A binder for the HTH araC/xylS-type domain-containing protein from Roseobacteraceae must reconcile two kinds of surface. The site combines helices, where leucines and alanines lie close to charged side chains, with an extended N-terminal strand. Covering the nonpolar parts means displacing water while still providing for the charges and backbone groups nearby. The structures and binding effects described here are inferred by computation, not observed.

Target sequence: MHRRIDVAELAALAGLSESWLTRAFKQSLGTTPQRWLTQLRVEAAMGLMTDTPMGLAEIAAAVGFADQAHLTRAFRAAQGETPGAWRKARTRVIASNHGSLVQERP

Starting nanobody: QVQLVEYGGGSVQAGGYLRLSCVASGSIYLFPILGWYRQAPGKERELVASIRTLGGTNYADSVKGRFTISRDNAKNTVYLQMNSLKPEDTAVYYCAAARITRDFSIYWGQGTQVTVSS

A model of the two together, with the target as the first chain:
């Protein structure tokens, strides 16, 4: 079973205080509900890129971006490089760390 | 739709331990936040623990140091290790998964009973 929730309920599940949601969003910490949600989507995308073979367009839809272009802009703003470049660098590191070629992922 | 199934509930004496599992019917990477809630009879459902995709965790004050949430992405499973159990931990425990597509949704399992006797 499931139900819709608002951003406050989502933040509570993430362990953010109601006080943080009410006050910090306003001004002092420089973050907004929309900016926080974008960061959470980028984090989810990073997990999918690292641990699954999902393509970037599929990932964008799965984590709530409008399209791959939207994911790319948000990801670059957060991480400093495109999702493709970020993923490619991580793939080489993973293969290197195993001491032999990665069997699956390529 | 996503199904969540909890395992590992049961009866245990105070001071004991249990490990709960929650298996999802699809990839848990689709849920940026996974967690456990509990509800004792006549009380509100309360958050026990949550875990984010990159590993950040949060715990209710009443369980800090005793409970540990973790995830096994390959098995699409989230765990709750419950140590040093107390009678006040007696509740139905629910696995929860939050999705943040265009709408925000929370998905629940059917729950598993945990009973801690003195």
């Amino acid at each position: 079973m499931h139900r819709r929730i608002d951003v406050a309920e989502l933040a509570a599940l993430a362990g953010l205080s109601e006080s943080w949601l009410t006050r910090a969003f306003k001004q002092s910490l420089g973050t907004t509900p929309q900016r926080w949600l974008t960061q959470l989507r980028v984090e989810a995308a990073m997990g999918l890129m690292t641990d699954t073979p999902m393509g970037l367009a599929e990932i964008a839809a799965a984590v709530g971006f409008a399209d791959q272009a939207h994911l790319t802009r948000a990801f670059r703003a957060a991480q400093g490089e495109t999702p493709g470049a970020w993923r490619k660098a991580r793939t080489r590191v993973i293969a290197s760390n195993h001491g032999s070629l990665v069997q699956e992922r390529p | 739709q996503v199904q969540l199934v909890e395992y590992g509930g049961g009866s245990v004496q105070a001071g004991g331990y249990l490990r709960l599992s929650c298996v999802a019917s699809g990839s848990i990477y689709l849920f940026p936040i996974l967690g456990w809630y509990r509800q004792a009879p006549g009380k509100e459902r309360e958050l026990v623990a949550s875990i984010r995709t990159l590993g950040g965790t949060n715990y209710a004050d009443s369980v800090k140091g005793r409970f540990t949430i973790s995830r096994d992405n390959a098995k699409n499973t989230v765990y709750l290790q419950m140590n040093s159990l107390k009678p006040e931990d007696t509740a139905v425990y629910y696995c929860a998964a939050a999705r943040i597509t265009r709408d925000f949704s929370i998905y629940w399992g059917q729950g598993t009973q945990v009973t801690v006797s003195s």

Residues are numbered sequentially along each chain, not by an antibody scheme. Each trial modifies the best design so far, called the parent.

## Trial 1: Positions 29 and 107

Changing Tyr29 to Ala in CDR1 and Tyr107 to Leu in CDR3 leaves predicted binding about where it was. Tyr29 lies against the target's Gly47, Leu48, Asp51 and Thr52 and hydrogen-bonds to Asp51. Alanine only grazes this patch, but the binder's Asn73 takes over the bond, which may compensate. Leu107 meets the target's His2 as tyrosine does. The parent stands.

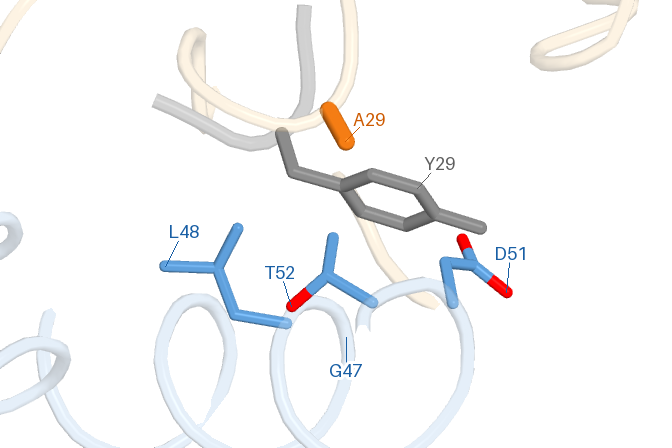
Tyr29 (gray) to Ala (orange), with the target's Gly47, Leu48, Asp51 and Thr52 in blue. Throughout, dashed lines are the polar contacts of just the one model drawn; some don't hold up in repeat predictions, and the text doesn't count them.

## Trial 2: Positions 33, 52 and 104

With Ile33 to Glu, Arg52 to Lys and Phe104 to Val, predicted binding deteriorates. No reliable pose emerges, and the parent is kept. Ile33 in CDR1 normally covers the target's Leu10, Leu13 and Ala14, a poor setting for a carboxylate. Lysine could alter the salt bridge from CDR2 to the target's Glu43, and valine offers less surface than the CDR3 phenylalanine. Any of these might contribute.

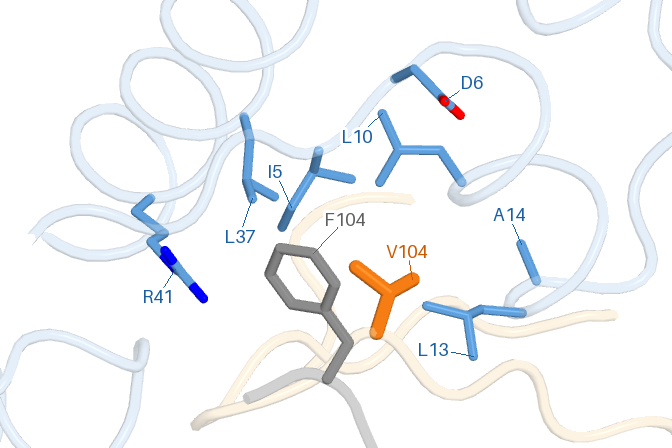
Phe104 to Val, with target residues including Ile5, Asp6 and Leu37.

## Trial 3: Position 100

Relative to the parent, Ile100 to Glu is predicted to bind far worse, and is discarded. This CDR3 isoleucine rests against the target's Leu10, Leu40 and Arg41. The variant cannot be placed with confidence, but burying a charge between leucines probably costs more than the nearby arginine can repay.

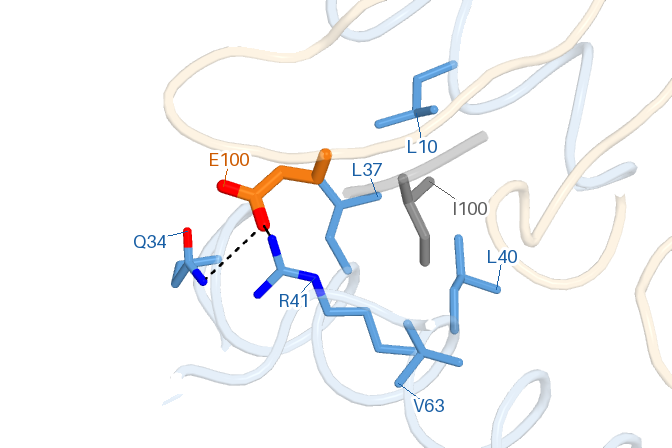
Ile100 to Glu, with the target's Leu10, Leu37, Leu40 and Arg41.

## Trial 4: Position 104

The outcome of Phe104 to Tyr is no real change in predicted binding. Both rings contact the target's Ile5, Asp6, Val7 and Leu37, and the main-chain hydrogen bond to Ile5 persists. The added hydroxyl seems to fit without contributing, so phenylalanine stays.

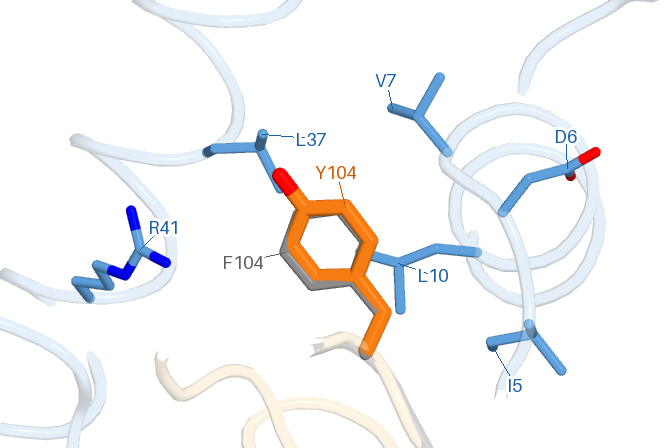
Phe104 to Tyr, with the target's Ile5, Asp6, Val7 and Leu37.

## Trial 5: Positions 50 and 105

For Ser50 to Pro and Ser105 to Arg, the prediction is little change. Proline in CDR2 gives up serine's hydrogen bond to the target's Leu13 backbone and contacts Ala14 instead. Arg105 in CDR3 reaches the target's His2, Arg3 and Arg4, hydrogen-bonding to His2 but bringing a positive charge close to Arg4. Gains and losses may cancel, and neither change is retained.

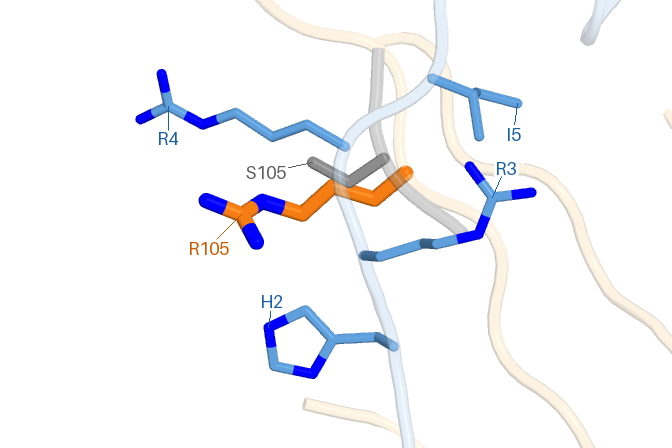
Ser105 to Arg, beside the target's His2, Arg3, Arg4 and Ile5.

## Trial 6: Position 105

The Ser105 to Thr change helps predicted binding. Serine only brushes the target's N-terminal strand, whereas threonine settles against His2 without adding charge. Its branched side chain also favors an extended backbone, which may steady the pairing of CDR3 with that strand. This variant becomes the parent.

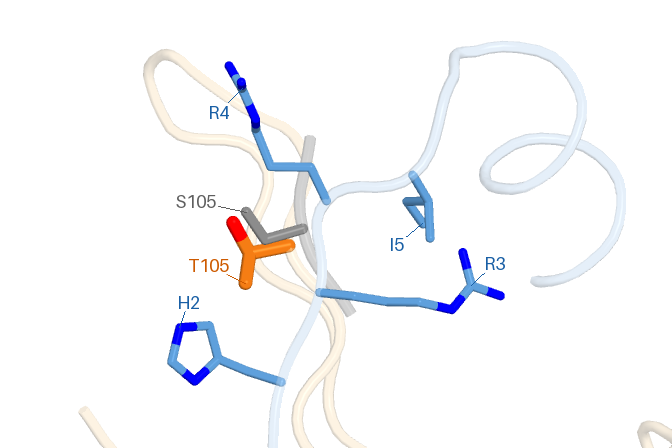
Ser105 to Thr, along the target's His2 to Ile5.

## Trial 7: Positions 33 and 105

If Ile33 is changed to Met and Thr105 to Arg, predicted binding falls sharply. With no dependable pose, the parent stands. Arginine displaces the useful threonine, although it was tolerated in trial 5. Suspicion therefore also falls on methionine, whose long, flexible chain may sit poorly against the target's Leu10, Leu13 and Ala14.

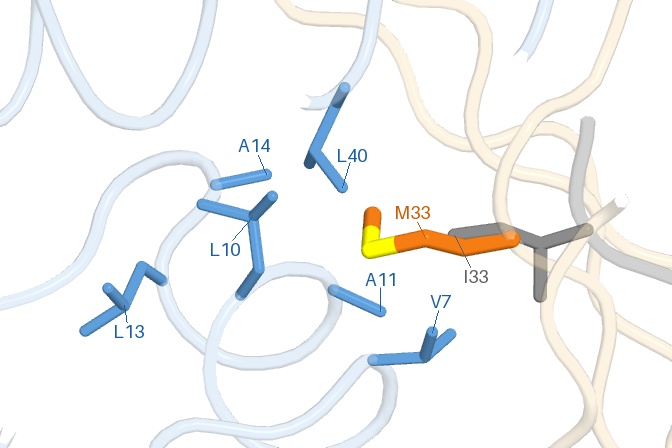
Ile33 to Met, with the target's Leu10, Leu13, Ala14 and Leu40.

## Trial 8: Positions 33 and 106

With Ile33 to Trp and Ile106 to Leu, predicted binding deteriorates greatly. The complex again cannot be modelled confidently, and both changes are dropped. An indole may be too large for the space against the target's Leu10 and Leu13. The CDR3 change, beside the target's Ile5, is chemically milder, but this trial cannot separate the two.

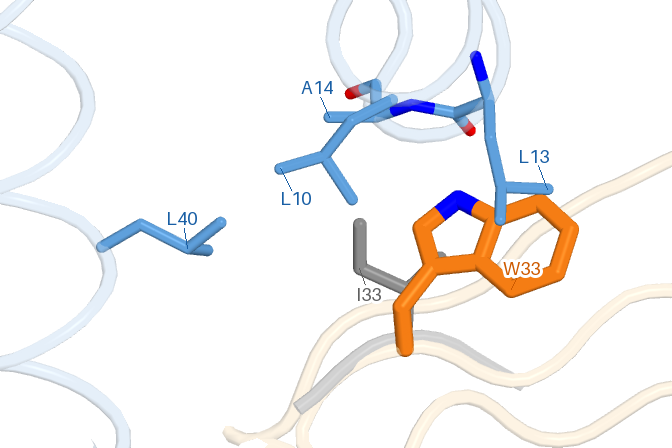
Ile33 to Trp, laid onto the parent's pose, with the target's Leu10, Leu13, Ala14 and Leu40.

## Trial 9: Positions 33 and 101

Compared with the parent, Ile33 to Leu with Thr101 to Gly is predicted to bind better. Leucine preserves the contacts with the target's Leu10, Leu13 and Ala14, and glycine keeps the main-chain bond to Arg41. Nearby, the binder's Arg99 gains a hydrogen bond to the target's Ala62 backbone, and Ile100 reaches the target's Leu37. Glycine may let CDR3 settle more closely, though credit cannot be assigned. Both changes are carried forward.

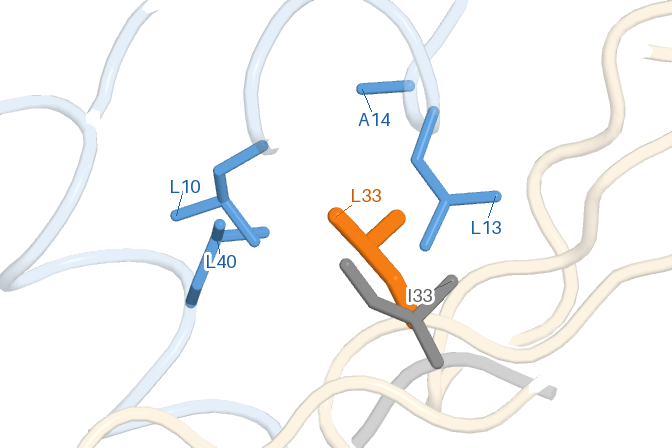
Ile33 to Leu, with the target's Leu10, Leu13, Ala14 and Leu40.

## Trial 10: Positions 100 and 106

The outcome of Ile100 to Leu and Ile106 to Phe is a large loss of predicted binding. Leu100 keeps isoleucine's partners, and Phe106 adds the target's Leu13 to its contact with Ile5. However, the binder's Arg99 and Gly101 lose their bonds to the target's Ala62 and Arg41. The new shapes may shift CDR3 enough to break them. The parent is kept.

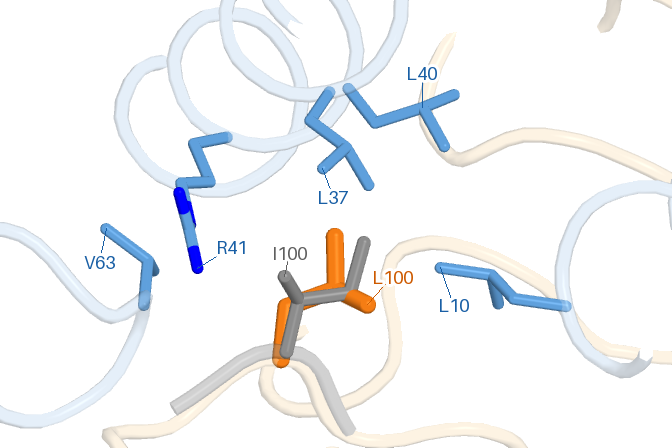
Ile100 to Leu, with the target's Leu10, Leu37, Leu40 and Arg41.

## Trial 11: Position 101

For Gly101 to Ala, the expectation is weaker binding. The main-chain bond to the target's Arg41 survives, but the binder's Arg99 no longer bonds to the target's Ala62. That bond is also absent with threonine at 101, suggesting that even a methyl group restricts the loop. Glycine stays.

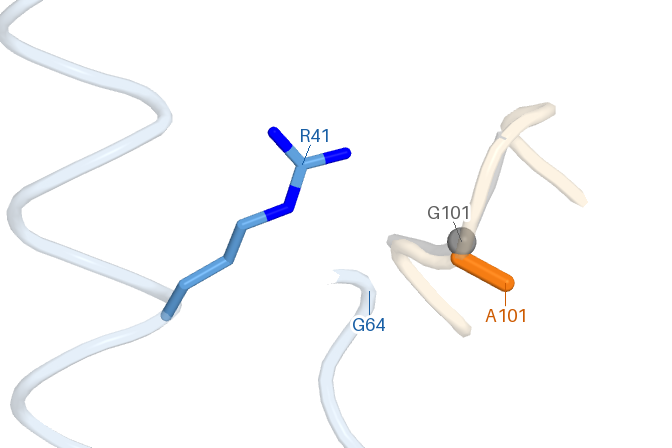
Gly101 to Ala, with the target's Arg41 and Gly64.

## Trial 12: Positions 52, 100 and 103

Together, Arg52 to Ile, Ile100 to Tyr and Asp103 to Ser badly hurt predicted binding. Two salt bridges disappear, from Arg52 to the target's Glu43 and from Asp103 to its Arg4. Tyr100 leaves the target's Leu10 and Leu37 for Ala44 and Val63, while Ile52 meets a different, nonpolar patch. The new contacts apparently cannot replace the old, and all three changes are dropped.

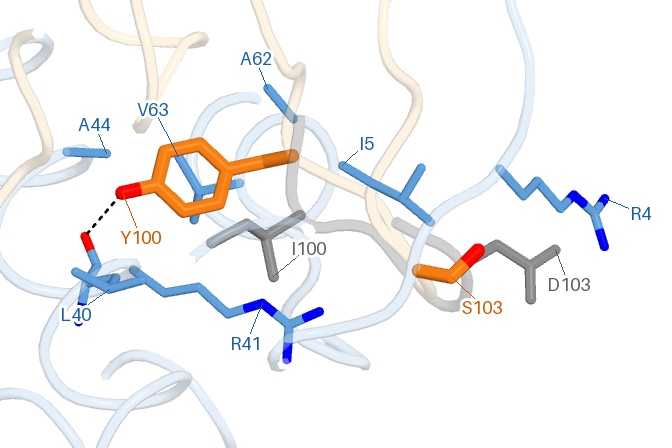
Ile100 to Tyr and Asp103 to Ser, with the target's Arg4, Leu40, Arg41, Ala44 and Val63.

## Trial 13: Position 106

If Ile106 is shortened to Val, predicted binding goes down. Valine keeps the main-chain bond to the target's Arg3 and touches Ile5 and Leu13. Elsewhere, the binder's Leu33 loses the target's Leu10, and its Leu47 and Ser50 lose their respective contact and bond with Leu13. The smaller residue may seat the binder differently on this helix. The parent stands.

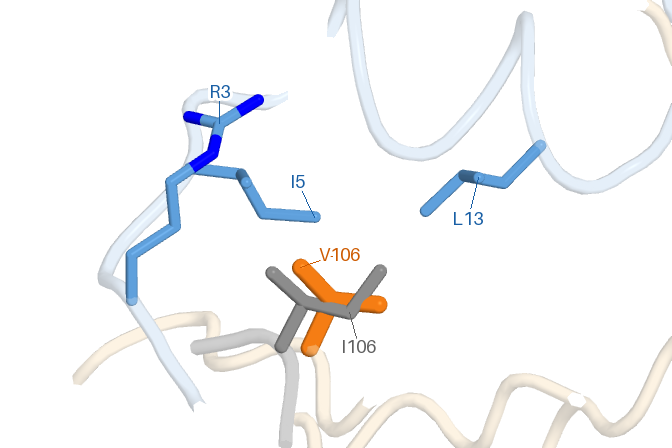
Ile106 to Val, with the target's Arg3, Ile5 and Leu13.

## Trial 14: Positions 29, 53 and 106

With Tyr29 to Ala, Thr53 to Ser and Ile106 to Leu, predicted binding improves. Ala29 touches only the target's Leu48, and the binder's Asn73 again takes up Asp51 on the target. Ser53 in CDR2 keeps the target's Glu43 but releases Ala44, which the binder's Pro32 now contacts. Leu106 preserves isoleucine's interactions, making tryptophan the likelier cause of the loss in trial 8. No single change can be credited, and all three enter the parent.

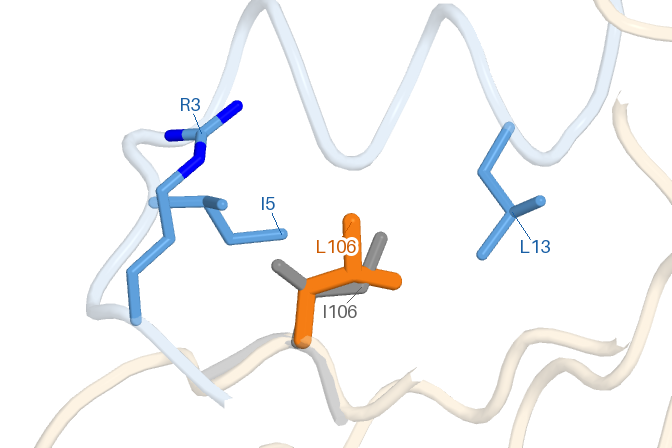
Ile106 to Leu, with the target's Arg3, Ile5 and Leu13.

## Trial 15: Positions 52 and 101

Against the parent, Arg52 to His with Gly101 to Arg is predicted to bind far worse. Histidine reduces the salt bridge with the target's Glu43 to a hydrogen bond. Arg101 retains the main-chain bond to the target's Arg41 but adds bulk where even alanine is unfavorable. Both may contribute, and neither is kept.

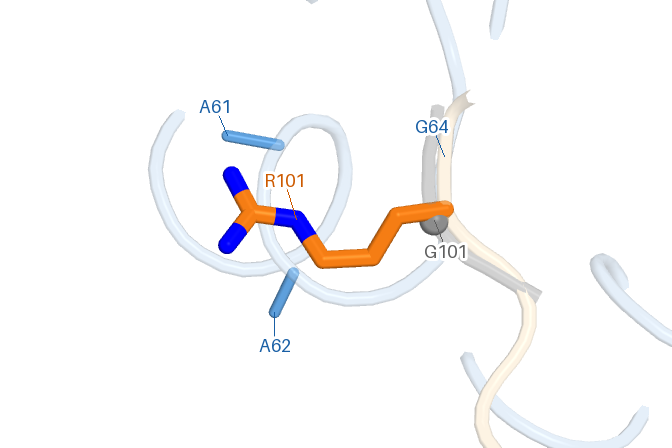
Gly101 to Arg, near the target's Ala61, Ala62 and Gly64.

## Trial 16: Positions 58 and 99

The outcome of Asn58 to Phe and Arg99 to Glu is essentially unchanged predicted binding. Phe58 in CDR2 extends asparagine's contact with the target's Ala14 to Gly15, while Glu99 loses the bond to Ala62 and finds no stable partner. Either the effects offset each other or that bond matters little in itself. The parent stands.

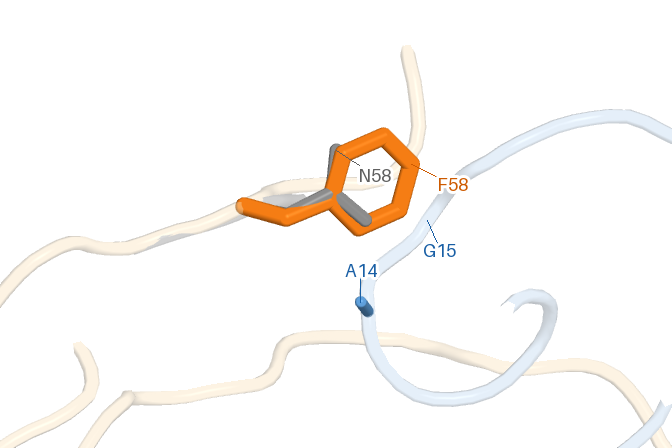
Asn58 to Phe, with the target's Ala14 and Gly15.

## What the target asks of a binder

The best design is that of trial 14, carrying Tyr29 to Ala, Ile33 to Leu, Thr53 to Ser, Thr101 to Gly, Ser105 to Thr and Ile106 to Leu. It is predicted to bind far better than the starting nanobody, with moderate confidence in the modelled interface.

Final sequence: QVQLVEYGGGSVQAGGYLRLSCVASGSIALFPLLGWYRQAPGKERELVASIRSLGGTNYADSVKGRFTISRDNAKNTVYLQMNSLKPEDTAVYYCAAARIGRDFTLYWGQGTQVTVSS

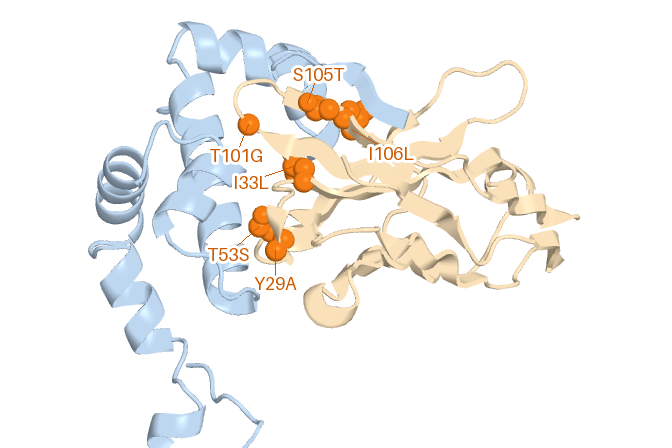
The final complex, with the target pale blue, the binder pale orange and the changed side chains as orange spheres.

The predictions favor a binder whose residues 104, 106 and 108 pair through their backbone with the target's Ile5, Arg3 and Met1. Along this stretch, they support phenylalanine or tyrosine at 104, threonine at 105, and leucine or isoleucine at 106. Against the target's helical leucines, they favor medium-sized, branched aliphatic residues, with leucine or isoleucine at 33 and isoleucine at 100, followed by glycine at 101. The binder's Arg52 and Asp103 appear worth keeping opposite the target's Glu43 and Arg4, although neither is tested alone. Positions 29, 58, 99 and 107 seem more permissive.

The clearest things to avoid are a negative charge at 100, a side chain at 101 and valine at 106. Bulky aromatics at 33, 100 or 106 are also suspect, though they appear only alongside other changes. On this surface, the predictions reward a close fit more consistently than added bulk.